Designing a nanobody against an ArpU family regulator

A glutamate stood out at this binding site, an acidic side chain on a helical face rich in isoleucine, valine and methionine. It belonged to the target, an ArpU family phage packaging/lysis transcriptional regulator from Ligilactobacillus. Every structure here was computed, and every verdict on binding came from those models, not from measurement.

Target sequence: MNDKEKEIIKQVKRFFYKDYPKYKQLSVFADLSSVNFDGVKSSSNINHQEQRMVKAIEAKNIVEMVNTIIDNICDSRYKTILKKCYLQNVPKWQVENELMYSHSTFYKLQNEALLLFAELFNKIIEVTI

Starting nanobody: QVQLVESGGGSVQAGGSLRLSCAASGVKSPINLMGWFRQAPGKQREFVAAIVWFTDKTYYADSVKGRFTITRDNAKNTMYLQMDSLKPEDTAVYYCNASIIIRLSFLSSYWGQGTQVTVSS

Here is the predicted structure of the unmutated complex.
Amino acid sequence: MNDKEKEIIKQVKRFFYKDYPKYKQLSVFADLSSVNFDGVKSSSNINHQEQRMVKAIEAKNIVEMVNTIIDNICDSRYKTILKKCYLQNVPKWQVENELMYSHSTFYKLQNEALLLFAELFNKIIEVTI
Amino acid sequence: QVQLVESGGGSVQAGGSLRLSCAASGVKSPINLMGWFRQAPGKQREFVAAIVWFTDKTYYADSVKGRFTITRDNAKNTMYLQMDSLKPEDTAVYYCNASIIIRLSFLSSYWGQGTQVTVSS
Repeated sequence: MNDKEKEIIKQVKRFFYKDYPKYKQLSVFADLSSVNFDGVKSSSNINHQEQRMVKAIEAKNIVEMVNTIIDNICDSRYKTILKKCYLQNVPKWQVENELMYSHSTFYKLQNEALLLFAELFNKIIEVTI
Repeated sequence: QVQLVESGGGSVQAGGSLRLSCAASGVKSPINLMGWFRQAPGKQREFVAAIVWFTDKTYYADSVKGRFTITRDNAKNTMYLQMDSLKPEDTAVYYCNASIIIRLSFLSSYWGQGTQVTVSS
């Protein structure tokens, strides 16, 4: 595996670890998108509720895009690894045991799944370092 | 450089219709979503409608549901807001907003300069 592929895998792991959980949390508010809130404060610092609405919709779109990409992966091994390890946060050792993979087989398939995810995401948006 | 240009604003009597357009130029990356906001004098800016570019899913403020329709033309990077059954309460400056996906972990937001809509009794 070359240095470019290692960096791509690092970025995809970072996305799932740091960004995706935040998008998942924010996405809940897009479903609550009634926008005539009387509770919005009128001070100069209280222009955040419209920004939160847009951010919630953005987050929901990202979550749906990620789920669509993963659900349309044909290889069930890659799909299962991505869902369990990165969407459901099942510990890797537990996924290895549940799927009856050796550590070396699991590591290989995980890296291939992360690279495939990046490739499919790039068909929609660019993933760059 | 991304630029959003609104057009189609103007004055109309209550019950009338207007169609707003927002053209996005200089877009080098996929649009995540676009939306309309409005601000009446002395009031805070409020959400009106949004459309998700990936799915065409639409969102509307309760105050405009059934009267306003948001659509898009992907080939022109242009969003539209059809405003029917206009009320004096719809009088505001209408702003276009775009969220653009720069890369996997980075979205950027852009705003237009606004277009005035005035609805008289």

Residues were numbered sequentially along each chain, not by an antibody scheme. Initially the binder's CDR1 and CDR3 loops met at that glutamate, target Glu58, while CDR2 and the framework lay along the same helical stretch. Each round mutated the best design so far, called the parent sequence.

Round 1. Binder proline 30, in CDR1, was changed to alanine. The proline had rested against target Ile125. The mutation was predicted to be helpful and was kept. Ala30 retained that contact and added a backbone-to-backbone hydrogen bond with Ile125, while binder Ile101 gained contact with target Ile62 and Phe121. Proline lacks an amide hydrogen and restricts the backbone, so removing it probably allowed the pairing.

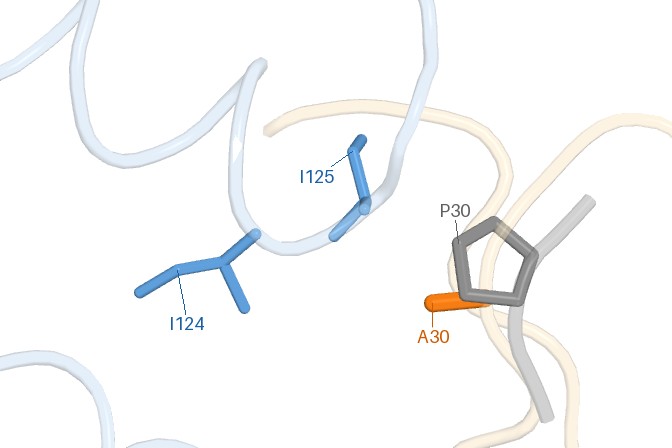
Proline 30 to alanine, with the old side chain gray, the new one orange, and target Ile124 and Ile125 blue. Only one of the repeated predictions is pictured each time, with dashes for its possible hydrogen bonds; the text goes by what most predictions agree on, which may be fewer bonds.

Round 2. Serine 29 of CDR1, which only grazed target Ile125 and Val127, became phenylalanine. This was predicted to be harmless but no improvement, so the parent sequence stood. The ring made the same marginal contacts, apparently finding little surface to bury.

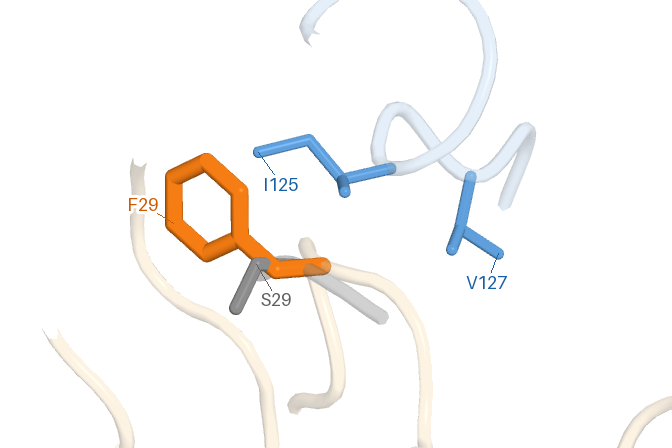
Serine 29 to phenylalanine, near target Ile125 and Val127.

Round 3. Two CDR3 mutations came together, serine 99 to threonine and serine 109 to lysine. Ser99 had touched and hydrogen-bonded to target Glu58, whereas Ser109 had no regular partner. Predicted to be helpful, both entered the parent sequence. Thr99 preserved the hydrogen bond and Lys109 formed a salt bridge with Glu58, which also gained contact with binder Asn32 and lost it with Leu107. Charge pairing was a plausible cause, although neither mutation was tested alone.

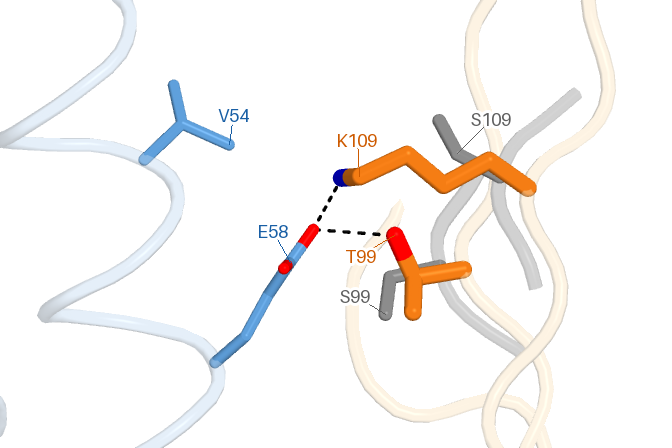
Serine 99 to threonine and serine 109 to lysine, with target Val54 and Glu58.

Round 4. Serine 29 to phenylalanine was tried in the updated binder, where the serine still skimmed target Ile125 and Val127. The prediction was again harmless, without benefit, and the mutation was dropped. This time the ring lay against target Ile125 and Glu126, showing that added contact need not improve a design.

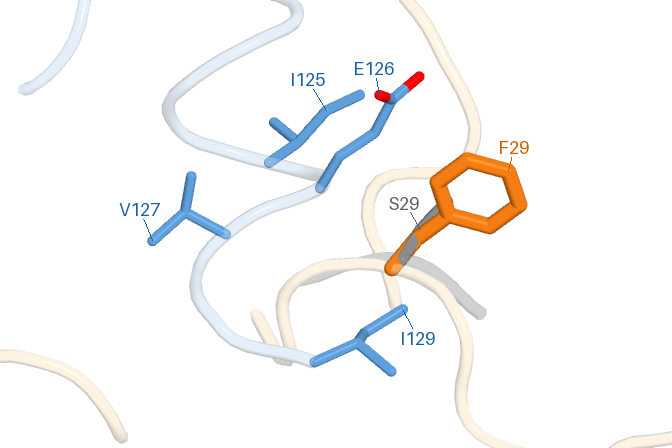
Serine 29 to phenylalanine, beside target Ile125, Glu126, Val127 and Ile129.

Round 5. The mutations were asparagine 32 to phenylalanine in CDR1 and serine 105 to glutamine in CDR3. Asn32 had hydrogen-bonded to target Asn61 and the Glu58 backbone, and Ser105 to target Asp19. The pair was predicted to be harmful and was discarded. Phe32 met target Glu58, Asn61, Ile62 and Met65, and Gln105 met Arg14 and Phe15, but those hydrogen bonds vanished. The binder also shifted, losing the backbone bond from its Ala30 to target Ile125. The new packing probably could not repay the lost polar contacts.

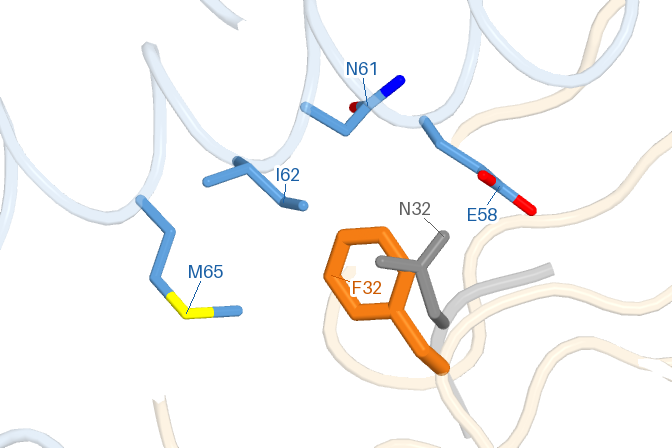
Asparagine 32 to phenylalanine, among target Glu58, Asn61, Ile62 and Met65.

Round 6. Binder serine 29, on the fringe of target Ile125 and Val127, was mutated to alanine. This small change was predicted to be harmful, and serine stayed. Ala29 brushed only Ile125, but such faint contacts did not explain the result.

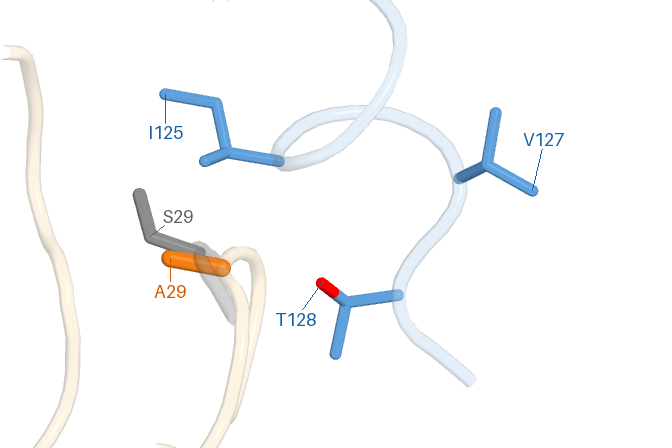
Serine 29 to alanine, near target Ile125, Val127 and Thr128.

Round 7. Valine 27 to phenylalanine in CDR1 accompanied leucine 104 to valine in CDR3. Val27 had scarcely reached target Val127 and Ile129, while Leu104 had nestled among target Val12, Phe15, Phe117 and Phe121. The combination was predicted to be very harmful and was rejected. Phe27 remained peripheral, Val104 reached only Phe15 and Phe121, and binder Asn32 lost hold of target Glu58. An underfilled hydrophobic patch seemed the likelier cause, though the mutations were not separated.

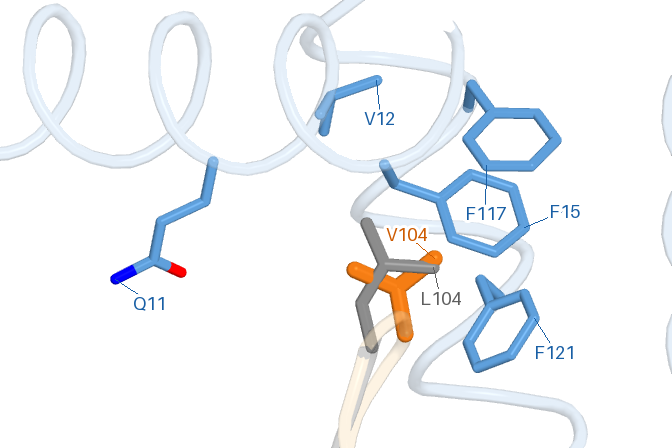
Leucine 104 to valine, with target Val12, Phe15, Phe117 and Phe121.

Round 8. Binder serine 29 went to tyrosine and leucine 104 to phenylalanine. The serine had bordered target Ile125 and Val127, and the leucine had occupied the hydrophobic patch. Together they were predicted to be harmful, and neither was retained. Tyr29 leaned on target Ile125 and Glu126. Phe104 kept leucine's partners and added target Gln11 and Ala118, while binder Ser105 gained a backbone hydrogen bond to target Tyr23. These gains did not explain the decline; perhaps the rigid ring fitted the patch less comfortably.

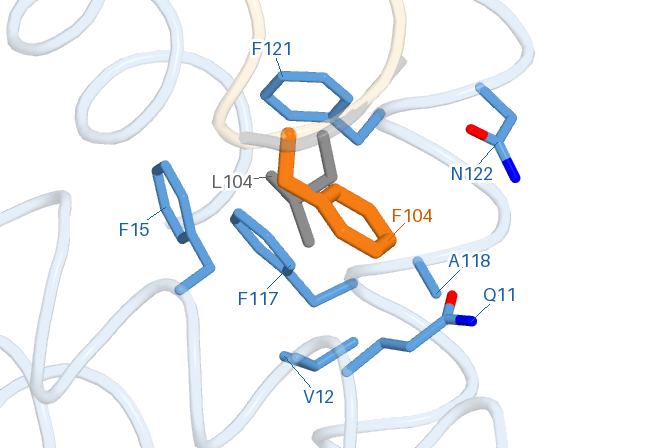
Leucine 104 to phenylalanine, amid target Gln11, Val12, Phe15, Phe117, Ala118 and Phe121.

Round 9. CDR1 received alanine 30 to glutamate and leucine 33 to tyrosine. Ala30 had paired with target Ile125, and Leu33 had covered target Ile57 and Glu58. A harmful effect was predicted, leaving the parent sequence unchanged. Glu30 kept the backbone bond, and Tyr33 additionally reached target Val54. Despite new CDR2 contacts, binder Phe47, Leu104 and Leu107 lost target Val54, Phe117 and Ile62, respectively. The bulky tyrosine may have disturbed the fit, but the new charge could also have contributed.

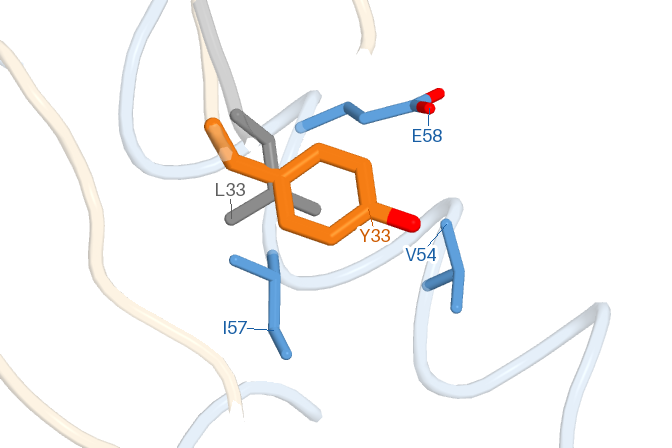
Leucine 33 to tyrosine, against target Val54, Ile57 and Glu58.

Round 10. Leucine 33 to tyrosine was paired with threonine 99 to proline. Binder Leu33 had contacted target Ile57 and Glu58, and Thr99 had hydrogen-bonded to Glu58. This design was set aside, its mutations predicted to be severely harmful. Tyr33 again extended to target Val54, while Pro99 touched Glu58 with no hydrogen bond to offer. That loss, or proline's backbone constraint, may have added to any cost of the tyrosine.

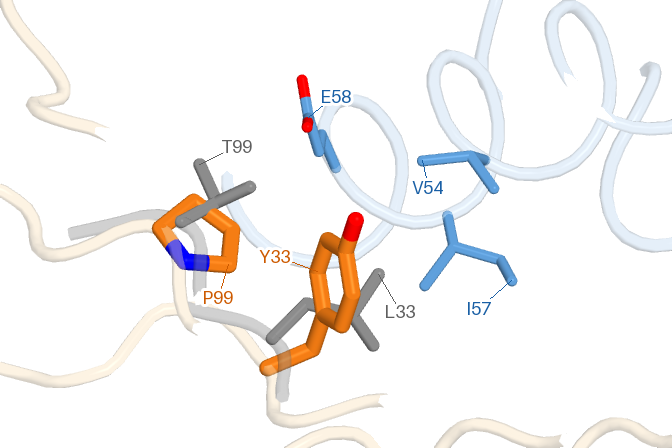
Leucine 33 to tyrosine and threonine 99 to proline, with target Val54, Ile57 and Glu58.

Round 11. Binder alanine 30, whose backbone bonded to that of target Ile125, became valine. The mutation was predicted to be harmful, so alanine remained. Val30 still touched Ile125, but the hydrogen bond was gone. Since glutamate had preserved that bond, branching close to the backbone was a likelier obstacle than size alone.

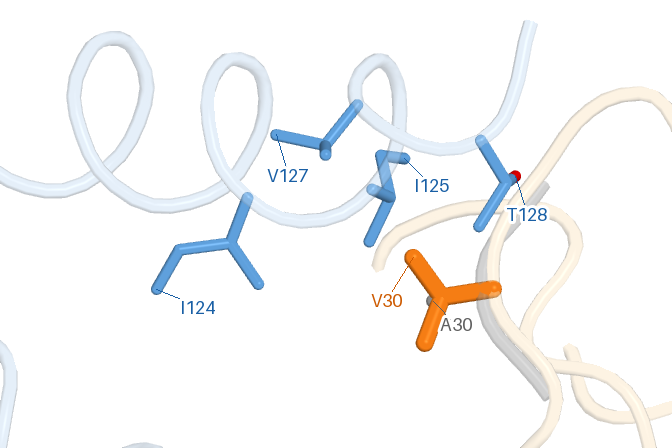
Alanine 30 to valine, beside target Ile124, Ile125, Val127 and Thr128.

Round 12. In CDR3, serine 105 was mutated to glycine. The serine had hydrogen-bonded to target Asp19. Glycine was predicted to be helpful and joined the parent sequence. It made only glancing contact with target Phe15, Asp19 and Tyr23, so contacts did not account for the gain. Possibly its backbone freedom relaxed the loop next to binder Leu104.

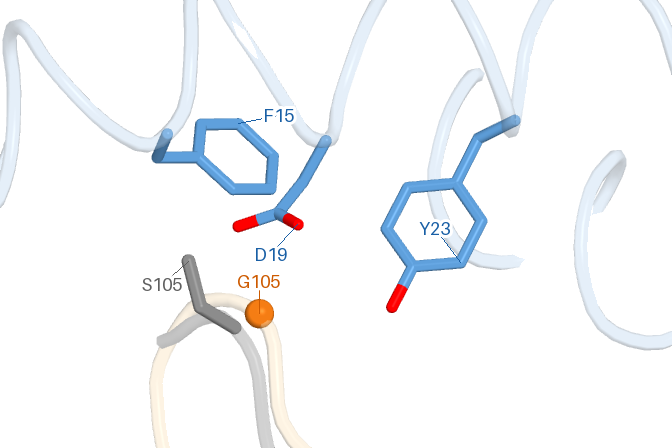
Serine 105 to glycine, near target Phe15, Asp19 and Tyr23.

Round 13. Tyrosine 59 to histidine in CDR2 came with threonine 99 to lysine in CDR3. Tyr59 had lain against target Ile57, and Thr99 had hydrogen-bonded to target Glu58. The pair was predicted to be strongly harmful and was not adopted. His59 still met Ile57 and Lys99 formed a salt bridge with Glu58, but the binder moved. Its Asn32 lost the bond to the Glu58 backbone, and its Leu33 left Ile57. The long lysine may have crowded this region, although histidine's share was unknown.

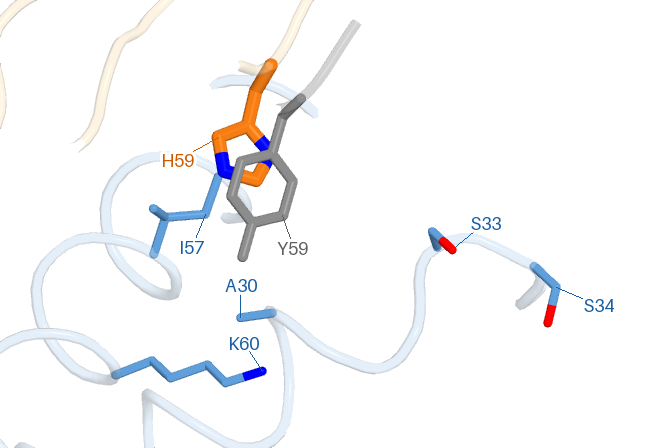
Tyrosine 59 to histidine, with target Ala30, Ser33, Ser34, Ile57 and Lys60.

Round 14. Binder valine 27 became leucine, and lysine 109 became tyrosine. Val27 had grazed target Val127, while Lys109 had made the salt bridge to target Glu58. Predicted to be very harmful, the mutations were dropped. Leu27 found no stable partner. Tyr109 hydrogen-bonded to target Lys55 and Glu58, but binder Asn32 and Leu107 lost packing against target Glu58 and Ile62, respectively. Neutral hydrogen bonds probably replaced the charge pair poorly, though a cost at position 27 remained possible.

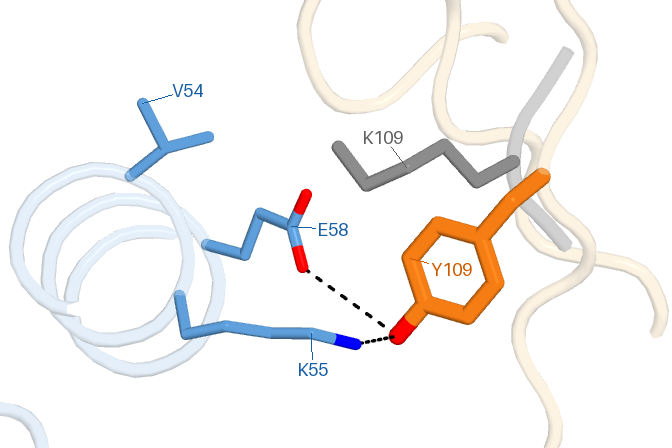
Lysine 109 to tyrosine, beside target Val54, Lys55 and Glu58.

Round 15. CDR2 received valine 52 to serine and phenylalanine 54 to isoleucine. Val52 had touched target Asn61, and Phe54 by now lacked a consistent contact. The two were predicted to be helpful and were carried forward. Ser52 hydrogen-bonded to Asn61, Ile54 settled against target Asn61 and Met65, and binder Thr55 reached target Glu64, although binder Ile101 lost target Phe121. A hydroxyl facing an amide and an aliphatic group facing methionine both made chemical sense, and either could have supplied the gain.

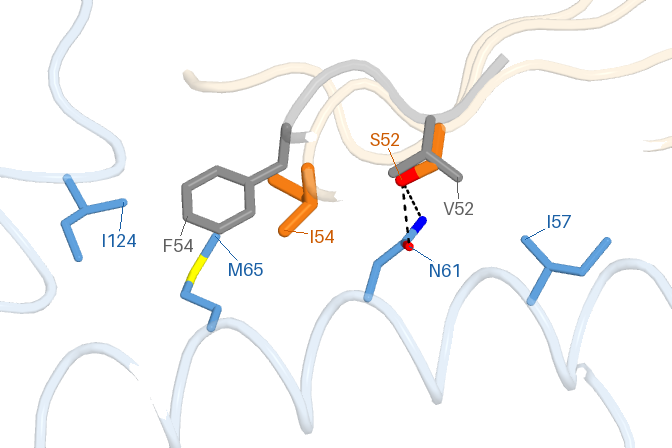
Valine 52 to serine and phenylalanine 54 to isoleucine, with target Ile57, Asn61, Met65 and Ile124.

Round 16. Binder threonine 99, hydrogen-bonded to target Glu58, was changed to asparagine. The substitution was predicted to be harmful, and threonine was retained. Asn99 touched Glu58 without bonding to it, and binder Asn32 also lost packing there. Polarity alone seemed insufficient: the short hydroxyl side chains of serine and threonine apparently placed a donor where this glutamate could accept it.

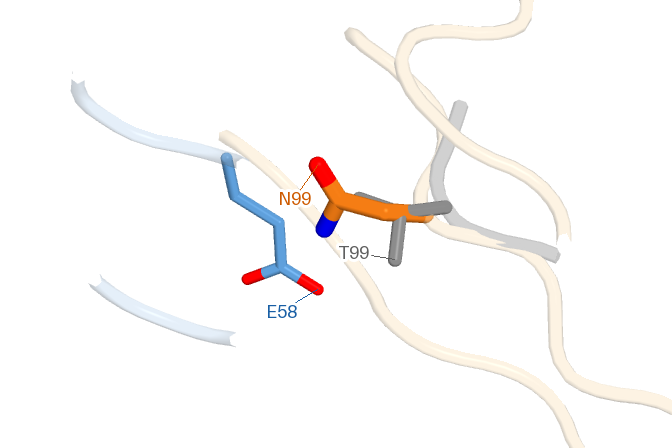
Threonine 99 to asparagine, next to target Glu58.

Round 17. The mutations were leucine 33 to isoleucine in CDR1 and leucine 107 to isoleucine in CDR3. Leu33 had rested on target Ile57 and Glu58, and Leu107 on target Ile62. The exchange was predicted to be highly harmful and was rejected. Both isoleucines kept those partners and Ile107 added target Tyr23, while binder Thr55 lost target Glu64. The contacts hardly explained so large a decline; branching nearer the backbone may have strained either position.

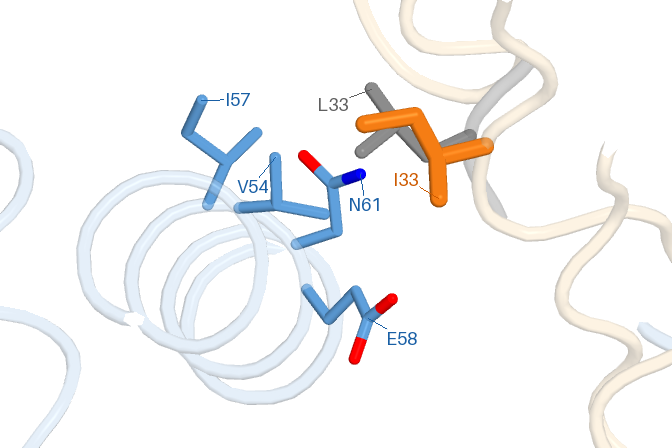
Leucine 33 to isoleucine, among target Val54, Ile57, Glu58 and Asn61.

The best design came from round 15 and carried Ala30, Ser52, Ile54, Thr99, Gly105 and Lys109. It was predicted to be far better than the starting nanobody, with a confidently modelled interface.

Final nanobody: QVQLVESGGGSVQAGGSLRLSCAASGVKSAINLMGWFRQAPGKQREFVAAISWITDKTYYADSVKGRFTITRDNAKNTMYLQMDSLKPEDTAVYYCNATIIIRLGFLSKYWGQGTQVTVSS

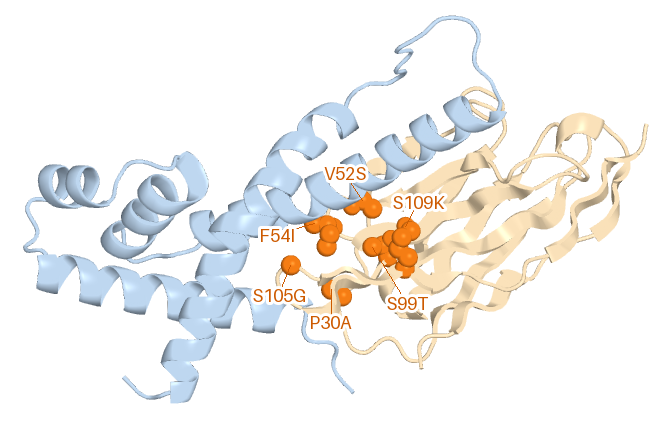
The final complex, with the target pale blue, the binder pale orange, and side chains differing from the start as orange spheres.

Overall, the predictions favored precise polar partners surrounded by aliphatic packing. Target Glu58 was best served by a short hydroxyl side chain at binder position 99 and a positive charge at 109, and target Asn61 by binder Asn32 and Ser52. Around them, binder Leu33, Phe47, Ile54, Tyr59, Ile101 and Leu107 covered the helical face. The target's phenylalanine-rich patch suited leucine at binder position 104, with glycine next door, and target Ile125 suited an alanine at 30 that left the backbone free to pair.

The predictions disfavored proline or valine at binder position 30, alanine at 29 and asparagine at 99, and gave no reward for a ring at 29. With less certainty, because the mutations came in pairs, they also argued against aromatics at 32, 33 and 109, proline or lysine at 99, and reshaping the leucines at 33, 104 and 107, even where that added contacts.